The starting design is a nanobody that sits against its target, a PadR family transcriptional regulator from a Gemmatimonadota bacterium, mainly through CDR3.

Target sequence: MGKYLLGEFEHLVLLTIIRLGDSAYGVSITNDLTAQTGKEVAQAATYLTLRRLEEKGWITGSAGEATAKRGGRVKRYYRITHAGLARVKESRDTLLSMWSGIGEQLS

Starting nanobody: EVQLVESGGGLVQPGGSLRLSCAASGSISSFNYLAWYRQAPGKGRELVAGITSSGSTNYADSVKGRFTISRDNAKNTLYLQMNSLRPEDTAVYYCAFEKASRRSYVSTQYWGQGTLVTVSS

The predicted pose of the binder on its target:
Amino acid sequence: MGKYLLGEFEHLVLLTIIRLGDSAYGVSITNDLTAQTGKEVAQAATYLTLRRLEEKGWITGSAGEATAKRGGRVKRYYRITHAGLARVKESRDTLLSMWSGIGEQLS
Amino acid sequence: EVQLVESGGGLVQPGGSLRLSCAASGSISSFNYLAWYRQAPGKGRELVAGITSSGSTNYADSVKGRFTISRDNAKNTLYLQMNSLRPEDTAVYYCAFEKASRRSYVSTQYWGQGTLVTVSS
């Protein structure tokens, strides 16, 4: 098996894209990661990870509409691909399998 | 909305080569990810190779160094060059194209009907 798990941050970014639905763009992804993990997340780390995920074909980006705000900038919105979704599910299932039978040890 | 038609499958001896084509009814440059999958009898469908709109490629470990994915935007065709074929490569091969969806967190995926590759041994 040449592939076993997503990197931890890649996994979290993909889950955040799923959570945010049609509102997933660089700033909103970083903000949601910070809120959900309780850890400061650098915007640059998010952008580098989004680039890597897109290059792997696991997410796709498209230009969004300009904001209603005057002079607003066009945001790049992200969607997970079916290839990315399969990768997330595979990683989840592997982790759940490894968690199996150790819950009592952690309680 | 887009129709995909695979061709180039057939019967080939071990060690032989085949080139699969996936012709699209519309522009393939509008898609973000183009891929080949395969399904052997009694098994699930597995990713074989993919290529992004930027040209980045990925391959299943079982085919690395033997298969090459490529695309021709002018002909709206995706290709899979398969060299050094083995009996375990026997499967129905499908192309699948994905592009961003306005309605869902997941992209829209389109499938072809498949082309059979048989490697006799």

Numbering is sequential along each chain. CDR3 runs beside the target's Arg79 to His82, forming backbone hydrogen bonds, while CDR1 touches the target's Gly57 and Thr60, and CDR2 its Glu55. Every structure and binding effect here is computed, and however plausible, none has been measured. Each round makes replacements in the parent, the best nanobody so far.

## Round 1: all three loops

What do Asn32Ile, Tyr33Lys, Tyr59Phe and Ser107Thr do together?

Result: Predicted binding is reduced. The parent's Asn32 and Tyr33 rest on target Thr60 and Gly57, and its Ser107 hydrogen-bonds to target Ile80 and His82. The variant cannot be placed reliably, and no single replacement can be blamed.

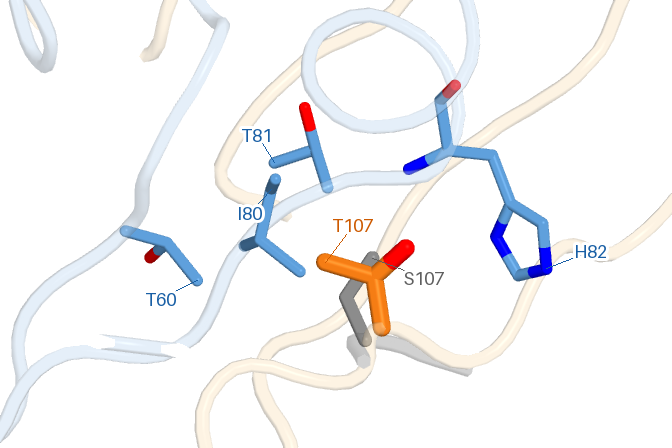
Ser107Thr on the parent's pose near target Ile80 to His82, with old side chains gray, new ones orange and target residues blue. Dashes in these pictures mark polar contacts in a single prediction; some don't hold up in repeat predictions, and the text doesn't count them.

## Round 2: the tyrosines

How does the nanobody take Tyr33Ser with Tyr105Leu?

Result: The modelled interface deteriorates. Smaller side chains replace the rings that covered target Gly57, Ile18 and Ile80. Lost packing is a plausible cause, though the new pose is uncertain.

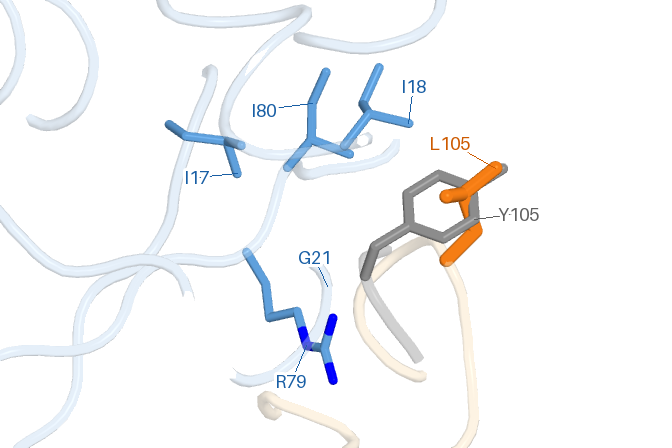
Tyr105Leu beside target Ile18, Gly21 and Ile80.

## Round 3: bulk and charge

What follows from Ser56Trp and Thr108Arg?

Result: Predicted binding is essentially unchanged, and the parent stays. Its Ser56 meets target Glu55, while its Thr108 only grazes target His82. Without a dependable pose, we cannot tell what the larger side chains touch.

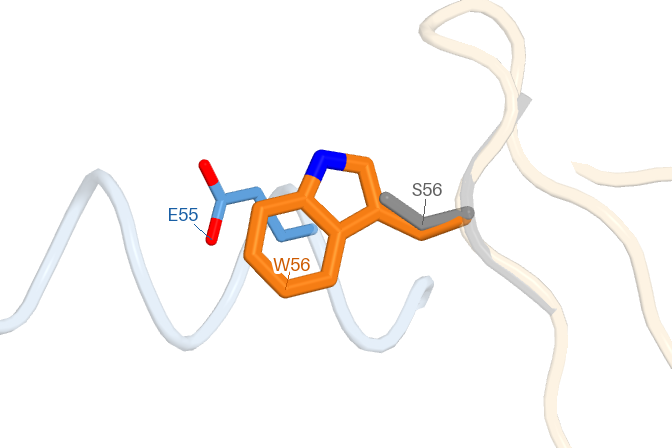
Ser56Trp on the parent's pose, near target Glu55.

## Round 4: CDR1 and CDR2

Do Asn32His and Ser56Asp suit this surface?

Result: Predicted affinity is lower. The binder's Asp56 could be repelled by target Glu55, but His32 also alters the residue facing target Thr60, and neither position is modelled with certainty.

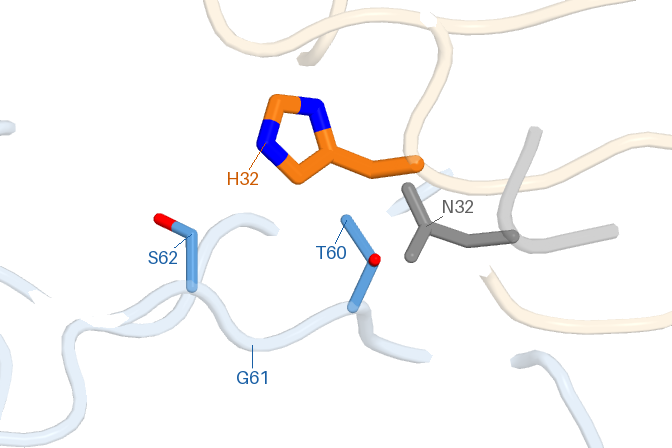
Asn32His beside target Thr60, Gly61 and Ser62.

## Round 5: proline and lysine

What happens with Tyr33Pro and Ser107Lys?

Result: The pair reduces predicted binding and leaves the pose unresolved. Proline removes the ring on target Gly57 and constrains the loop, while lysine may crowd the backbone pairing with target Ile80.

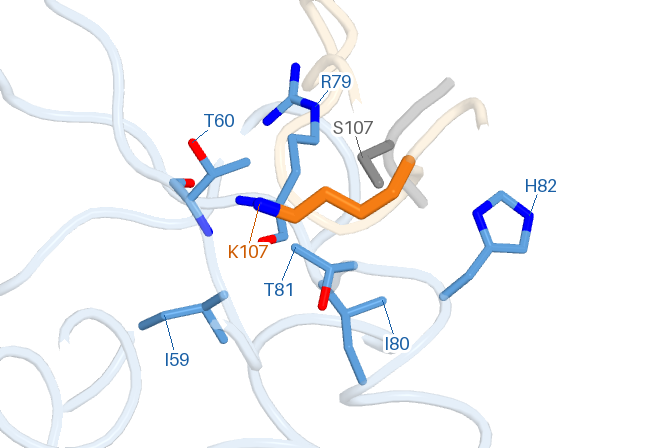
Ser107Lys on the parent's pose, near target Arg79 to His82.

## Round 6: small side chains

How much do Ala100Ser and Ser107Thr matter?

Result: The modelled interface improves greatly, and this becomes the parent. The binder's Thr107 keeps the hydrogen bonds to target Ile80 and His82 and adds packing on target Thr81, plausibly through its extra methyl group. Ser100, like the alanine, only brushes target Thr60, Ser62 and Arg79. The contacts point toward threonine, but it was not tested alone and also appeared in round 1.

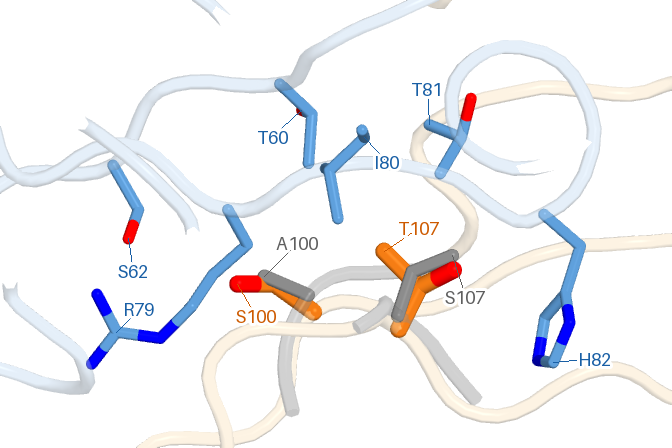
Ser107Thr and Ala100Ser with target Thr60, Ser62 and Arg79 to His82.

## Round 7: position 56

What does Ser56Phe do alone?

Result: Predicted affinity is higher, and Phe56 is carried forward. Both residues lie against target Glu55, but the ring probably covers more of its nonpolar stem. Size is no guarantee, since tryptophan brought no gain in round 3, albeit alongside another replacement.

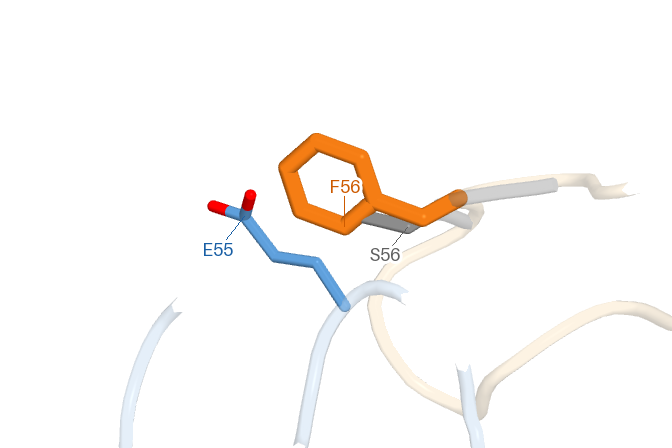
Ser56Phe against target Glu55.

## Round 8: threonine and glutamate

How do Thr52Asn and Glu98Phe fare?

Result: Predicted binding is sharply reduced, with no settled pose. The parent's Thr52 touches target Glu55, and its Glu98 hydrogen-bonds to the backbone of target His82 and Ala83. A phenylalanine side chain cannot make those bonds, which may explain the loss.

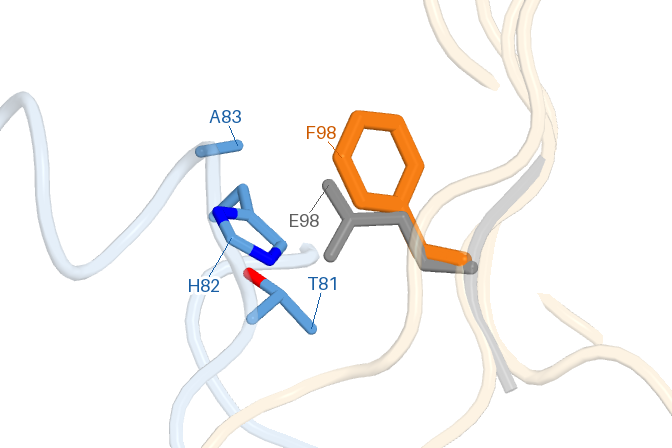
Glu98Phe on the parent's pose, near target Thr81, His82 and Ala83.

## Round 9: CDR2 and CDR3

What comes of Phe56Leu, Asn58Lys, Ser100Gly and Ser101Trp?

Result: The modelled interface deteriorates badly. The binder gives up its ring on target Glu55 and the asparagine bonded to target Lys56's backbone. Glycine might also loosen CDR3, where Ser101 bonded to target Arg79. The uncertain pose cannot separate these effects.

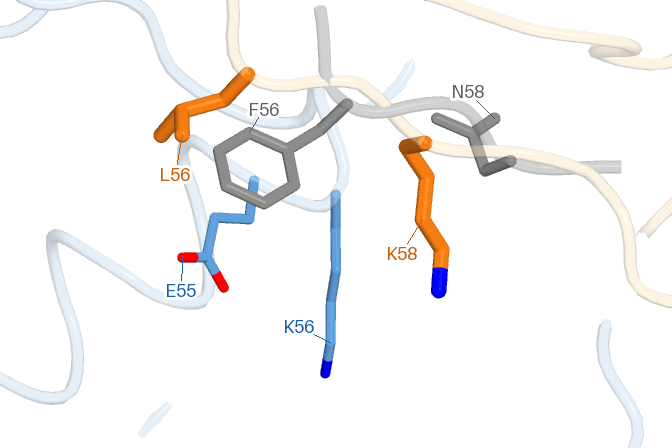
Asn58Lys and Phe56Leu beside target Glu55 and Lys56.

## Round 10: exchanging rings

What is the effect of Tyr33Asn with Ser104Tyr?

Result: Predicted affinity is much lower, and the placement doubtful. The ring over target Gly57 disappears, while another appears where the binder's backbone bonded to target Arg79. Either could unsettle the fit.

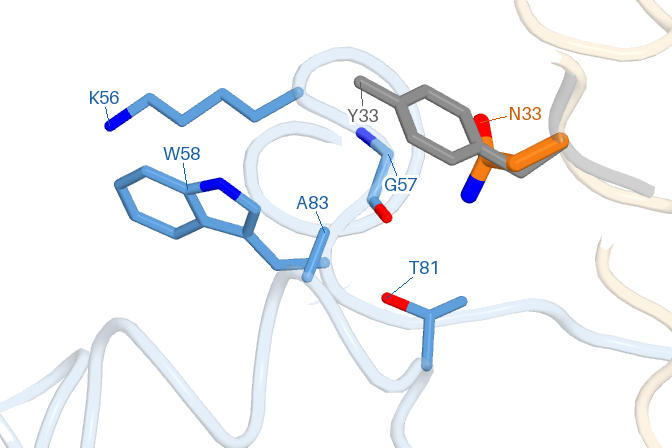
Tyr33Asn on the parent's pose, near target Gly57 and Ala83.

## Round 11: across the interface

How do Phe56His, Asn58Trp, Glu98Gln and Tyr105Met combine?

Result: Together they reduce predicted binding steeply. The replaced residues all made contacts, respectively with target Glu55, Lys56, His82 and Ile18, among others. No trustworthy pose shows which matters most.

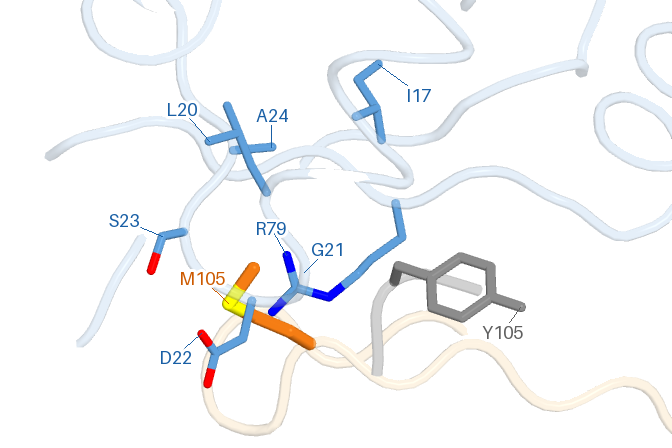
Tyr105Met on the parent's pose, near target Ile17, Gly21 and Arg79.

## Round 12: neighbors in CDR3

Where do Val106Arg and Thr107Ser lead?

Result: The modelled interface deteriorates severely, and the pose is unclear. Arginine puts a charge where valine nestled against target Ile80 and His82, and serine removes the methyl that may pack on target Thr81.

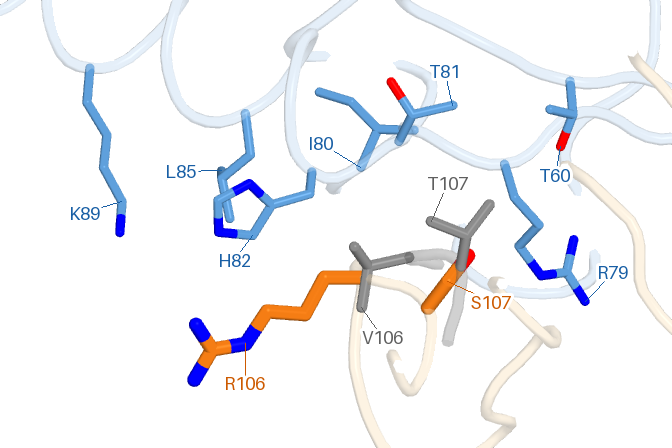
Thr107Ser and Val106Arg near target Ile80, Thr81, His82 and Leu85.

## Round 13: aromatic side chains

What about Tyr33Phe, Ser101Phe, Arg103Ser and Tyr105Trp?

Result: Predicted binding is improved, and all four enter the parent. The binder's Phe33 keeps target Gly57 and adds Ala83. Its Trp105 keeps target Ile18 and Ile80 and reaches Leu85, though it loses the Gly21 contact and the backbone bond to Ile80. Its Thr107 gains a bond to target His82's backbone.

Meanwhile, Phe101 loses serine's backbone bond to target Arg79, and Ser103 drops arginine's faint contact with target Asp22. Broader hydrophobic packing may outweigh these losses, but no replacement is isolated.

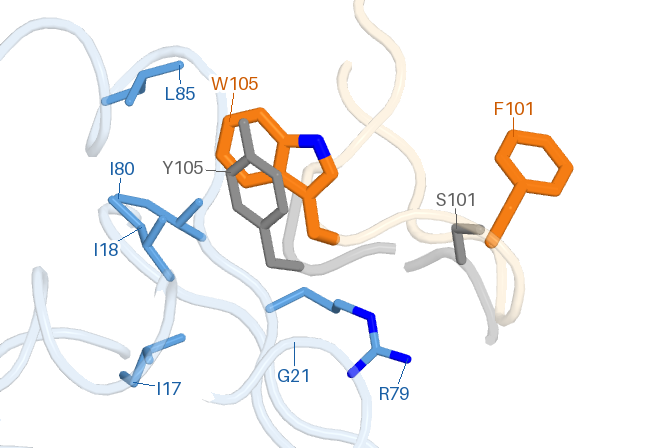
Tyr105Trp and Ser101Phe with target Ile18, Arg79, Ile80 and Leu85.

## Round 14: position 58

What does Asn58Ile do by itself?

Result: Predicted affinity is far lower, with no reliable pose. The parent's Asn58 both touches target Lys56 and hydrogen-bonds to its backbone. Isoleucine is similar in size but lacks the amide, suggesting that this bond matters.

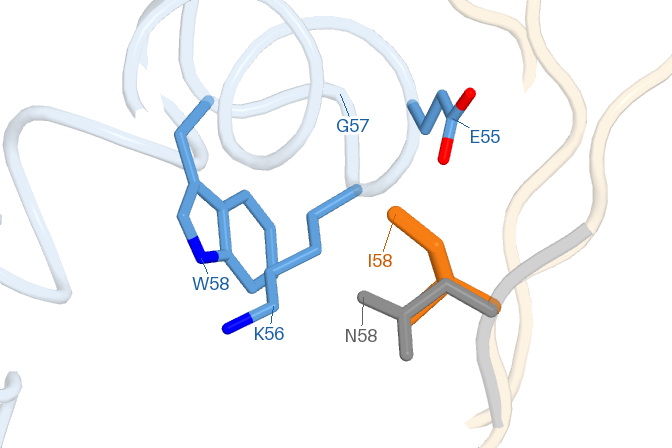
Asn58Ile on the parent's pose, near target Glu55 to Trp58.

## Round 15: position 100

How does the interface respond to Ser100Gln?

Result: It deteriorates markedly in the model. Where serine made only glancing contact, glutamine hydrogen-bonds to target Thr60 and Ser62 and lies against Arg79. The binder's Tyr59 also gains a backbone bond to target Met1. However, its Asn32 loses a bond to target Thr60, and its Phe33 leaves target Ala83. The longer side chain may shift the nanobody, though these contacts do not explain so large a drop.

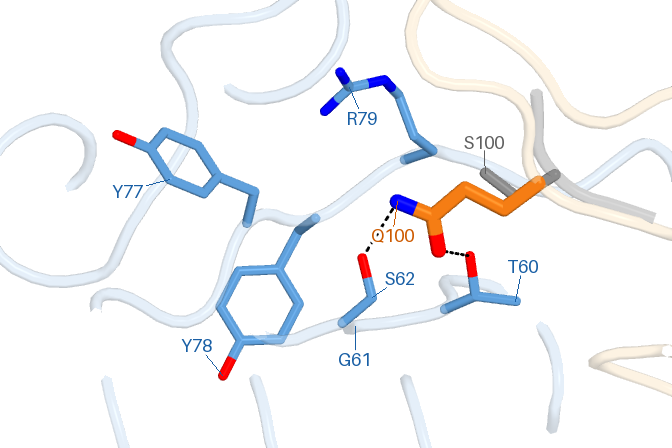
Ser100Gln among target Thr60, Ser62 and Arg79.

## Round 16: branched side chains

What do Phe33Ile and Glu98Leu bring?

Result: Predicted binding is greatly reduced, and the pose is indeterminate. Isoleucine lacks the flat face that covered target Gly57 and Ala83, and leucine cannot reproduce glutamate's bonds to the backbone of target His82 and Ala83. Both may contribute.

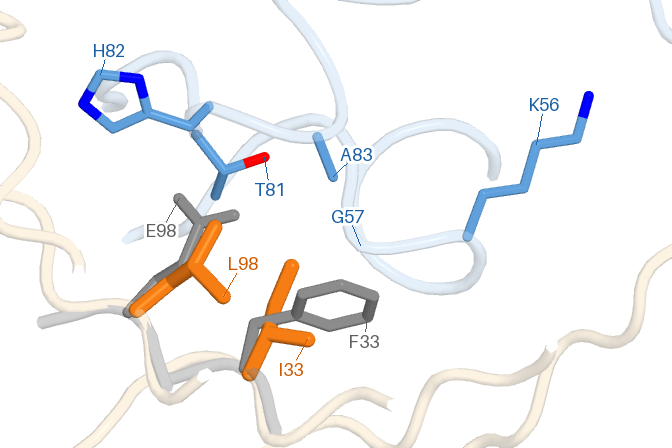
Phe33Ile and Glu98Leu on the parent's pose, near target Gly57, His82 and Ala83.

## What this target wants

The best design comes from round 13 and carries Tyr33Phe, Ser56Phe, Ala100Ser, Ser101Phe, Arg103Ser, Tyr105Trp and Ser107Thr. Its predicted binding is much improved over the start, with moderate confidence in the modelled interface.

Final nanobody: EVQLVESGGGLVQPGGSLRLSCAASGSISSFNFLAWYRQAPGKGRELVAGITSSGFTNYADSVKGRFTISRDNAKNTLYLQMNSLRPEDTAVYYCAFEKSFRSSWVTTQYWGQGTLVTVSS

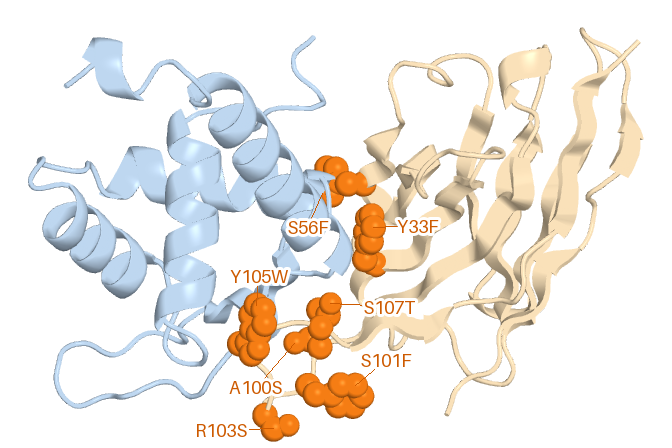
The final complex, with the target pale blue, the nanobody pale orange and side chains that differ from the start as orange spheres.

The predictions favor a CDR3 held along target Arg79 to His82, with binder Thr107 pairing with the backbone, nonpolar Val106 beside it and Glu98 accepting hydrogen bonds. They favor aromatic rings at binder position 105, against target Ile18, Ile80 and Leu85, and at 33, over target Gly57.

Single replacements give the firmest guidance: phenylalanine at binder position 56 against target Glu55, asparagine at 58 for target Lys56's backbone, and a small residue at 100. The predictions argue against isoleucine at 58 and glutamine at 100, despite the latter's added bonds. More tentatively, since these changes came in combinations, they discourage removing the rings at 33 and 105, replacing Glu98, or putting long charged side chains at 106 and 107.